The target is a tetratricopeptide repeat protein from Alphaproteobacteria.

Target sequence: MTIDEQDELPDEIFDQIADLSEDGEDLFENGDFEEAIAKWTDALALLPEPKDKWDAALWLYTALGDGYRNVGDFDKALVAFNAAYESVDGSTNPYVLYSIGATLYDLDRKDEAVVPLLKAYEMEGDEIFEEEGEVYLTFLDEKGLLDDAE

Starting minibinder: LKEIYLRFSREGLTPQQRGVLGRLYMIYQAKYDRIKKKLDDEEDEEKLEEIIRKFIEKIERLKEKAR

Predicted starting complex, target first:
Amino acid sequence: MTIDEQDELPDEIFDQIADLSEDGEDLFENGDFEEAIAKWTDALALLPEPKDKWDAALWLYTALGDGYRNVGDFDKALVAFNAAYESVDGSTNPYVLYSIGATLYDLDRKDEAVVPLLKAYEMEGDEIFEEEGEVYLTFLDEKGLLDDAE
Amino acid sequence: LKEIYLRFSREGLTPQQRGVLGRLYMIYQAKYDRIKKKLDDEEDEEKLEEIIRKFIEKIERLKEKAR
Repeated sequence: MTIDEQDELPDEIFDQIADLSEDGEDLFENGDFEEAIAKWTDALALLPEPKDKWDAALWLYTALGDGYRNVGDFDKALVAFNAAYESVDGSTNPYVLYSIGATLYDLDRKDEAVVPLLKAYEMEGDEIFEEEGEVYLTFLDEKGLLDDAE
Repeated sequence: LKEIYLRFSREGLTPQQRGVLGRLYMIYQAKYDRIKKKLDDEEDEEKLEEIIRKFIEKIERLKEKAR
């Protein structure tokens, strides 16, 4: 058996995961964060081990991270975003990088936040920091890390 | 799908909206790729078009909820 044969989810399982994922997004958009987390946790349980090899791992772990940030559990949020980082394509995802940095900052682990936030800035510029992220951009600026690129 | 995602992602989204957009893109790209991989007839092409239309509907709804 090749690794490629092991990388495809059965259609039934994929459809269940996608449906739960979207249910969670609807709940999250409504502000029903705990219910959203429950949906995404259910979806994640359907992924075979090791979960981080599946495409869905990236979107489920980032969803859980956002859910936990919104209920104020930054420790659990960081665990989820680190799992997203370890997932396929996660370590080069600017939203994952931003989110790790933001969560570290909010945990008062600011020295650790610098590299993830700076990488996200280098990939997407100011736009990923709009609104609530302005505090993190100001933090980078105060350290002299946002040199005028002209 | 990617072009639509990139255009919308640069339209001044809140962080909450950026999270939702990114995940919806990944979900719908995965749906698209699974159908595309098996593309065999006109019915499959219609399914691909429906996936794109649904993605657009969800991101337009996201835009309307934002402020």

All structures and outcomes here are computed, with each effect judged by comparing predicted interfaces rather than by experiment.

## Mutant 1

The starting design is our first template, the best design so far, and it receives Gln16→Glu + Lys37→Arg + Glu49→Arg. Gln16 rests against target Phe28, Lys37 forms a salt bridge with target Glu8, and Glu49 has no stable contact. Relative to the template, the mutant is predicted to be an equivalent binder, so the template stays. Arg37 keeps the salt bridge. Glu16 gains a hydrogen bond to target Asn70 but sits near the like-charged target Glu132, and these effects may cancel.

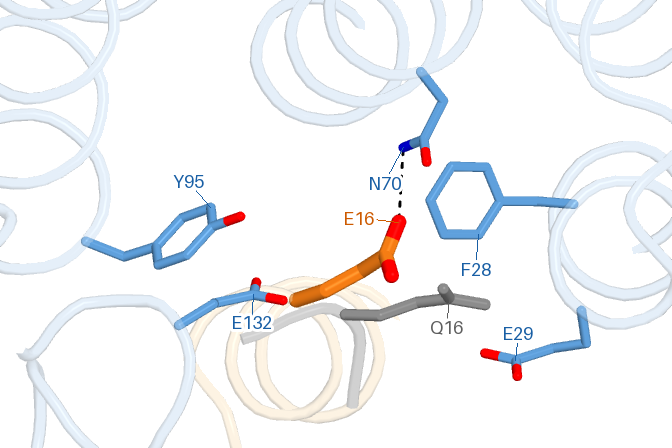
Gln16→Glu near target Phe28, Asn70 and Glu132, with the old side chain gray, the new one orange and target residues blue. Only one of the repeated predictions is pictured each time, with dashes for its possible hydrogen bonds; some don't hold up in repeat predictions, and the text doesn't count them.

## Mutant 2

Next comes Gly12→Arg + Leu39→Gly + Asp41→Ser, all in binder loops. Only Gly12 reaches the target, grazing Glu130. This binder is predicted to stick better than the template and replaces it. Arg12 forms a salt bridge with target Glu131, while the other new residues make no lasting contact. A positive charge beside an acidic loop is a plausible reason, though the mutations are not tested separately.

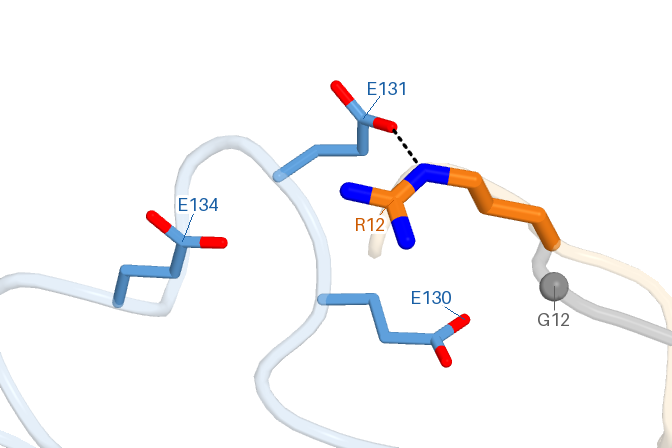
Gly12→Arg beside target Glu130, Glu131 and Glu134.

## Mutant 3

The mutations are Arg23→Gln + Arg34→Leu + Lys58→Arg. Arg23, in the binder's second helix, lies against target Trp59, Thr62 and Ala63 and pairs with Glu25 and Asp66. Arg34 touches target Phe14, pairs with Asp11 and hydrogen-bonds to the Leu9 backbone. Lys58 pairs with target Glu22 and Asp26.

The predicted affinity trails the template's by a wide margin. The mutant cannot be placed reliably on the target, so its contacts are unknown. Removing two well-connected arginines from an acidic interface is the likely cause.

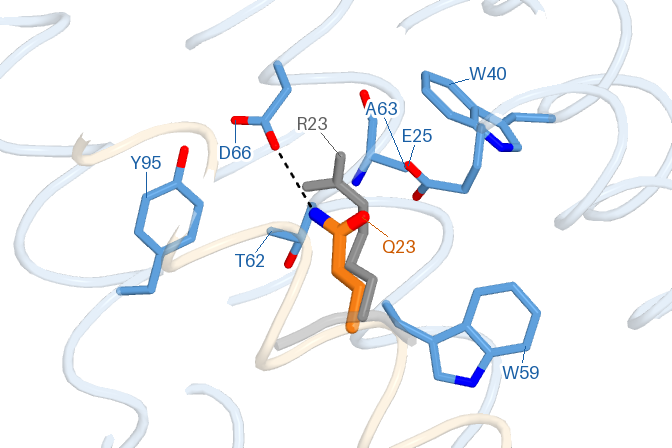
Arg23→Gln with target Glu25, Trp59, Thr62, Ala63 and Asp66.

## Mutant 4

Now consider Arg18→Val + Arg23→Val + Ile27→Val. Arg18 hydrogen-bonds to the backbone of target Glu127 and pairs with Glu130. Arg23 bridges target Glu25 and Asp66, and Ile27 contacts target Ser21, Glu22 and Trp59. In the prediction, this mutant looks like a step backward. Val18 loses contact, Val23 keeps some packing but no salt bridges, and Val27 trades target Ser21 for Ala18. Valine probably lacks the reach and charge needed in place of the arginines.

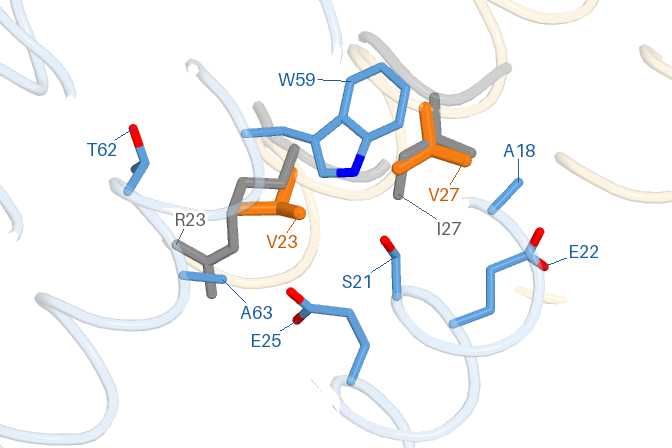
Arg23→Val and Ile27→Val near target Ala18, Glu22, Glu25 and Trp59.

## Mutant 5

This mutant carries Leu1→Met + Tyr28→Phe. Leu1 has no regular partner, while Tyr28 leans on target Glu22 and hydrogen-bonds to it. Predicted binding gets better, and this becomes the template. Phe28 keeps the packing without the hydrogen bond, and Met1 stays off the interface. Binder Leu24 now meets target Glu25, while binder Lys58 loses its bridge to Glu22. The hydroxyl seems dispensable, perhaps because water satisfies a surface glutamate just as well, but the contacts do not clearly explain the gain.

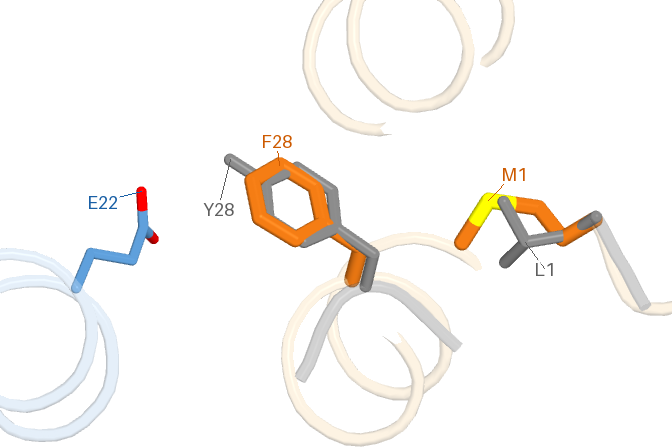
Tyr28→Phe and Leu1→Met, with target Glu22.

## Mutant 6

Here we have Arg18→Met + Gly19→Phe. Arg18 lies along target Glu127 and Ile128, bonding to the former's backbone, and Gly19 just brushes target Asp66 and Tyr95. On this prediction, the pair would make binding much weaker. Met18 moves to target Tyr95, and Phe19 contacts a patch including target Thr62, Phe81 and Tyr95. Meanwhile binder Pro15, Val20 and Arg23 each lose a contact. The bulky ring may push the helix out of position, so new contacts need not mean a better fit.

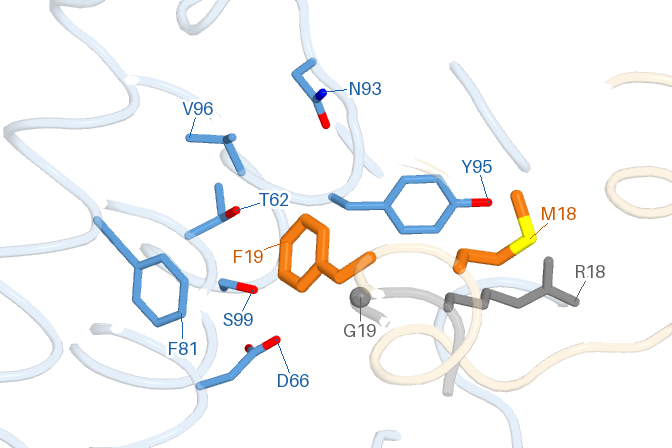
Gly19→Phe and Arg18→Met near target Thr62, Asp66, Phe81 and Tyr95.

## Mutant 7

The next set is Arg12→Pro + Phe28→Trp + Lys31→Val. Arg12 pairs with target Glu130 and Glu131, and binder Phe28 rests on target Glu22. Lys31 touches target Phe14 and pairs with Glu22. These mutations make a poorer predicted binder than the template. Trp28 adds a hydrogen bond to target Glu22 and Val31 still touches Phe14, but neither Pro12 nor Val31 can form a salt bridge. The lost charges may outweigh the new bond.

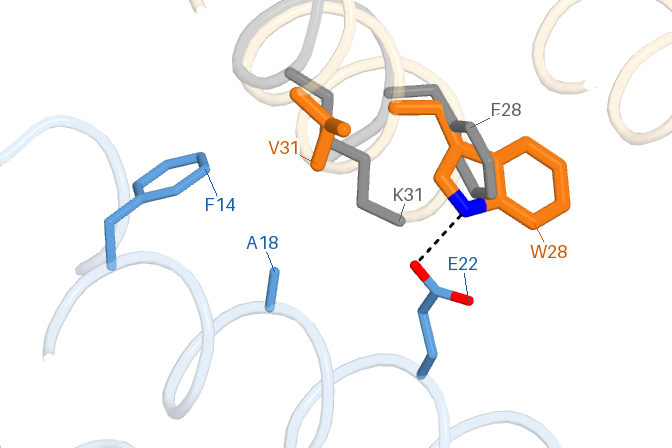
Lys31→Val and Phe28→Trp with target Phe14, Ala18 and Glu22.

## Mutant 8

In Gly19→Asn + Leu62→Ile, both old residues make only glancing contact, Gly19 with target Asp66 and Tyr95, and Leu62 with target Glu29. This binder is expected to stick far worse than the template. Asn19 only skims the target and Ile62 loses touch. Binder Arg18 gives up its backbone hydrogen bond, and Pro15 and Val20 again lose contacts. With Arg18 unmutated this time, crowding at position 19 becomes the stronger suspect.

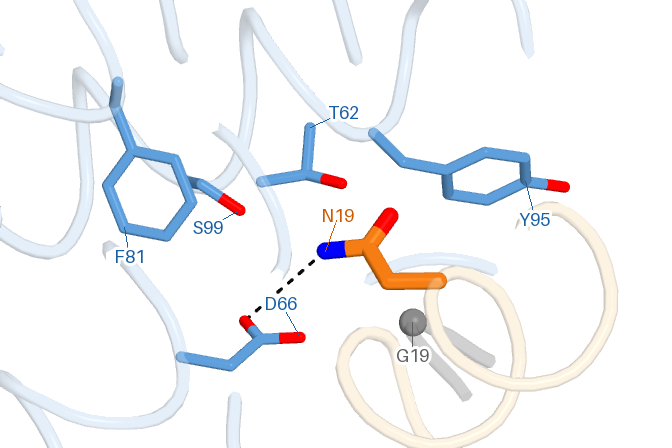
Gly19→Asn near target Asp66, Phe81, Tyr95 and Ser99.

## Mutant 9

Arg18→His + Gly19→Met + Val20→Ala alters consecutive residues of the second helix. Arg18 holds target Glu127 and Ile128, Gly19 sits close to target Asp66 and Tyr95, and Val20 contacts target Phe28 and Glu29. The computed affinity falls far below the template's. His18 hydrogen-bonds to target Tyr95, Met19 meets Thr62, Phe81 and Tyr95, and Ala20 merely grazes Glu25. Aromatic, polar and flexible replacements for Gly19 have all accompanied large losses, suggesting that the helix needs to lie very close here.

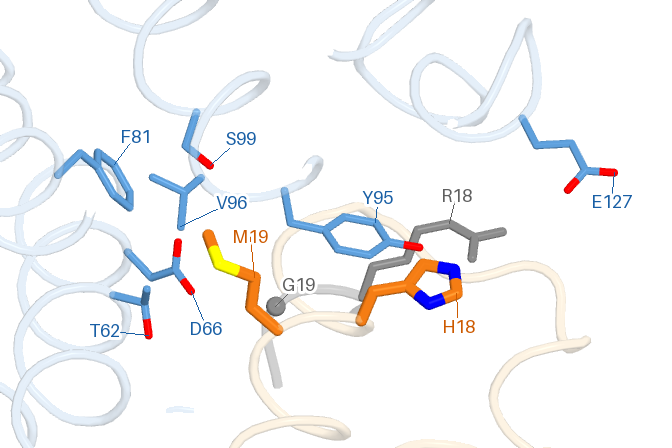
Gly19→Met and Arg18→His near target Thr62, Phe81, Tyr95 and Glu127.

## Mutant 10

Take Arg12→Lys + Gln16→Glu + Ile59→Val. Arg12 pairs with target Glu130 and Glu131, Gln16 contacts target Phe28 and hydrogen-bonds to Asn70, and Ile59 is off the interface. As modelled, the mutant looks like a wash, and the template stays. Lys12 touches target Glu130 without a salt bridge, so Arg12's pairings may matter less than they appear to. Glu16, similar in shape to glutamine, keeps its partners despite the nearby target Glu132.

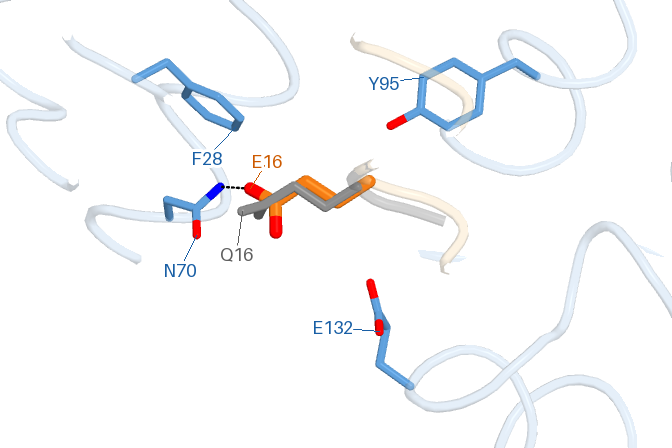
Gln16→Glu with target Phe28, Asn70 and Glu132.

## Mutant 11

Ile52→Glu + Ile59→Ala + Lys63→Ile changes the binder's third helix, at positions with no consistent target contact. Predicted binding improves, making this the new template. The new residues do not engage the target either, so contacts cannot explain the result. An indirect effect on how the binder's helices fit together is possible.

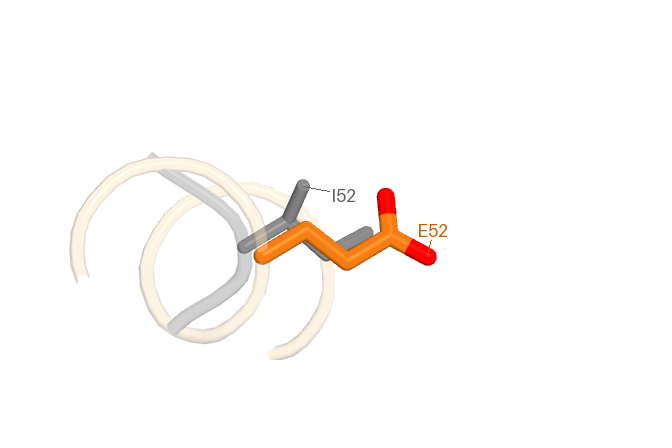
Ile52→Glu, with no target residue near enough to draw.

## Mutant 12

The mutations are Arg10→Lys + Lys65→Arg + Arg67→Gln. Only Lys65 approaches the target, lightly touching Glu29 and Asn30. On this prediction, binding would be about the same, and the template is kept. Arg65 gains a salt bridge to target Glu29, while binder Gln16 loses a backbone hydrogen bond with target Glu132. The two may offset each other, or a bridge at the edge may simply be worth little.

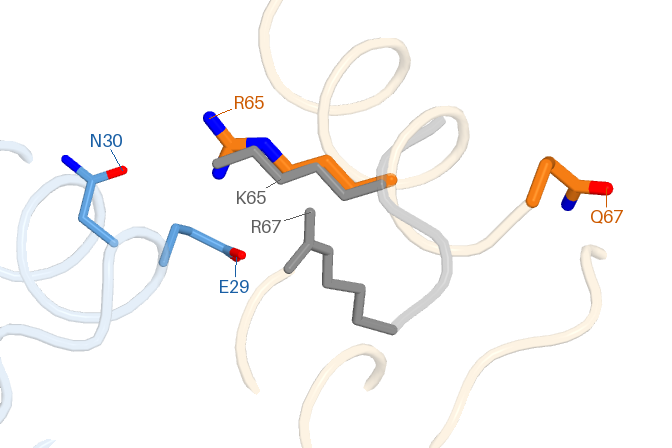
Lys65→Arg and Arg67→Gln, with target Glu29 and Asn30.

## Mutant 13

Next is Phe8→Leu + Leu13→Met + Leu48→Met. Leu13 skims target Glu127 and Glu130, and the others have no stable partner. The mutant is predicted to be equivalent to the template, which stays. Met13 makes a backbone hydrogen bond with target Glu130, and binder Arg12 and Arg18 gain salt bridges, but Gln16 loses its backbone bond with target Glu132. Contacts along this target loop seem able to shuffle with little net effect.

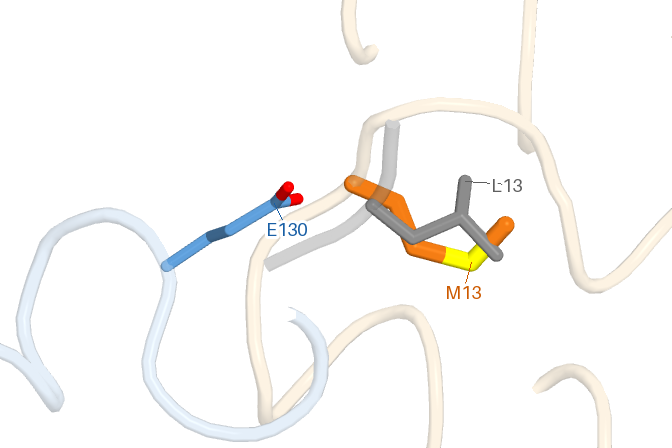
Leu13→Met beside target Glu130.

## Mutant 14

This mutant has Arg12→Lys + Val20→Thr + Ile35→Val. Arg12 pairs with target Glu130, Val20 sits against target Phe28 and Glu29, and Ile35 is out of contact. It is expected to stick about as well as the template and is not carried forward. Lys12 has no lasting contact, and Thr20 touches target Glu25, Phe28 and Glu29 only lightly. Threonine's valine-like shape probably explains why it is tolerated.

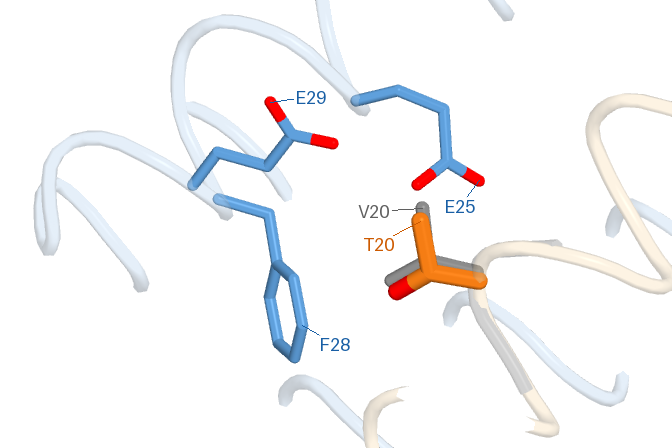
Val20→Thr near target Glu25, Phe28 and Glu29.

## Mutant 15

In Arg12→Lys + Gln17→Leu + Gln29→Lys, Arg12 starts out paired with target Glu130, and neither glutamine engages the target. The predicted affinity roughly equals that of the template, which remains. Lys12 keeps the salt bridge this time, and binder Arg61 and Lys65 gain bridges to target Glu29 without evident benefit. Lysine appears acceptable at position 12 whether or not it finds a fixed partner.

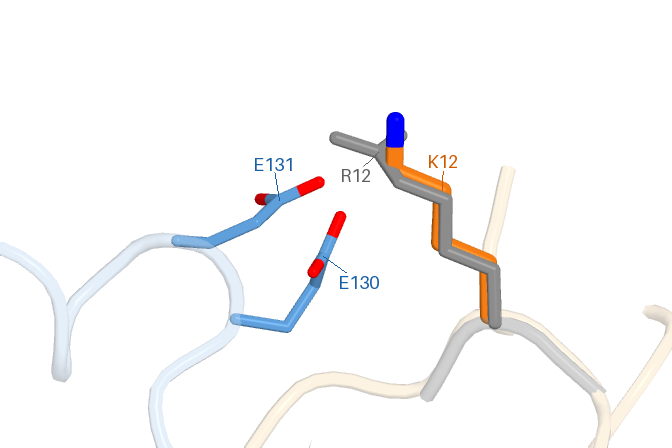
Arg12→Lys with target Glu130 and Glu131.

## Mutant 16

Now we have Val20→Leu + Arg23→Thr + Phe28→Tyr. Val20 contacts target Phe28 and Glu29, Arg23 lies across target Trp59 and bridges Glu25 and Asp66, and binder Phe28 rests on target Glu22. In the prediction, this looks like a large step backward. Leu20 shifts toward target Glu25, and Tyr28 restores the hydrogen bond to Glu22. Thr23 retains only target Trp59. The lost arginine is the likeliest cause, since every mutant lacking it fares worse, though none changes it alone.

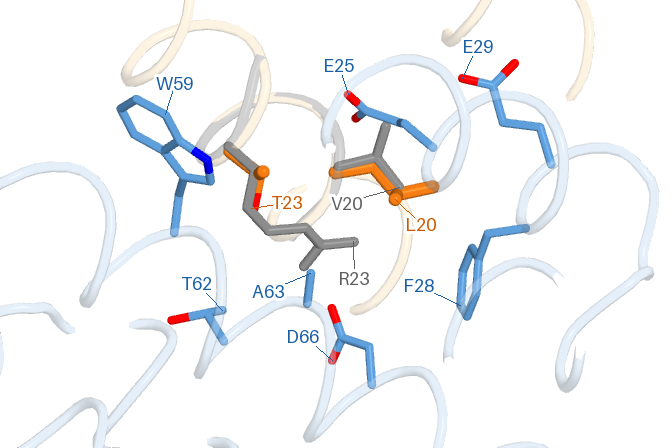
Arg23→Thr and Val20→Leu near target Glu25, Phe28, Trp59 and Asp66.

## Mutant 17

Consider Thr14→Arg + Val20→Phe + Met26→Ile. Thr14 touches target Glu131, Val20 touches target Phe28 and Glu29, and Met26 lies against target Leu58 and Trp59. Modelled binding gets worse. Arg14 adds a salt bridge to target Glu132 and Ile26 keeps its partners, but Phe20 contacts only target Glu25. Binder Gln16 and Arg18 lose their backbone-mediated hydrogen bonds. The large ring may be displacing this end of the helix.

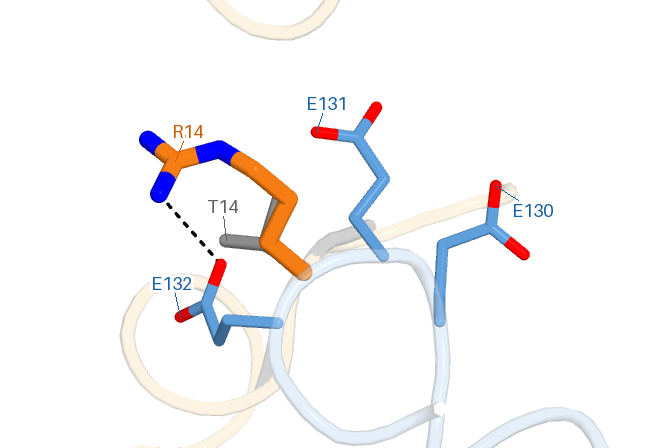
Thr14→Arg beside target Glu130, Glu131 and Glu132.

## What the target wants

The best design is mutant 11, predicted to bind far better than the start. It carries Leu1→Met + Gly12→Arg + Tyr28→Phe + Leu39→Gly + Asp41→Ser + Ile52→Glu + Ile59→Ala + Lys63→Ile.

Final sequence: MKEIYLRFSRERLTPQQRGVLGRLYMIFQAKYDRIKKKGDSEEDEEKLEEIERKFIEKAERLIEKAR

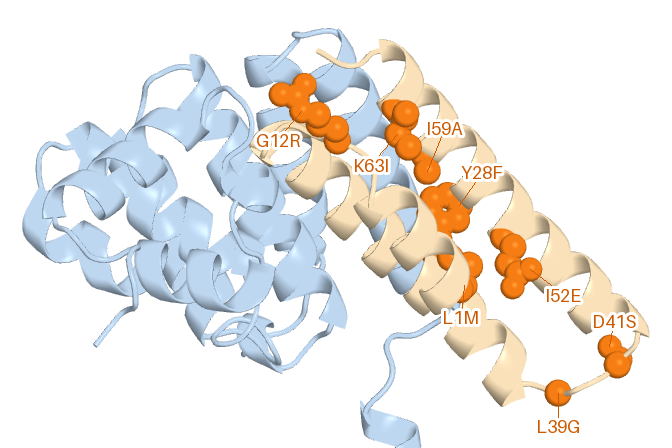
The final complex, with the target pale blue, the binder pale orange and side chains that differ from the start as orange spheres.

The predictions favor a closely seated second helix that combines nonpolar packing with long, positive side chains. Binder Arg23 appears central, covering target Trp59 while reaching Glu25 and Asp66. Binder Arg18 holds the target's Glu127 backbone, and Lys31 and Arg34 touch target Phe14 while pairing with Glu22 and Asp11, respectively. Binder Met26, Ile27 and Ala30 supply nonpolar surface around target Trp59.

The favored binder has glycine at 19, a compact valine or threonine at 20, phenylalanine at 28 and arginine or lysine at 12. Position 16 accepts glutamine or glutamate, and 37 either lysine or arginine. Because mutations always come in groups, these individual preferences remain inferences.

The predictions argue against adding a side chain at 19, enlarging 20, or replacing the arginines at 18, 23 and 34 with shorter, uncharged residues. Extra salt bridges at the rim bring little predicted benefit, so preserving the fit of the central helix comes first.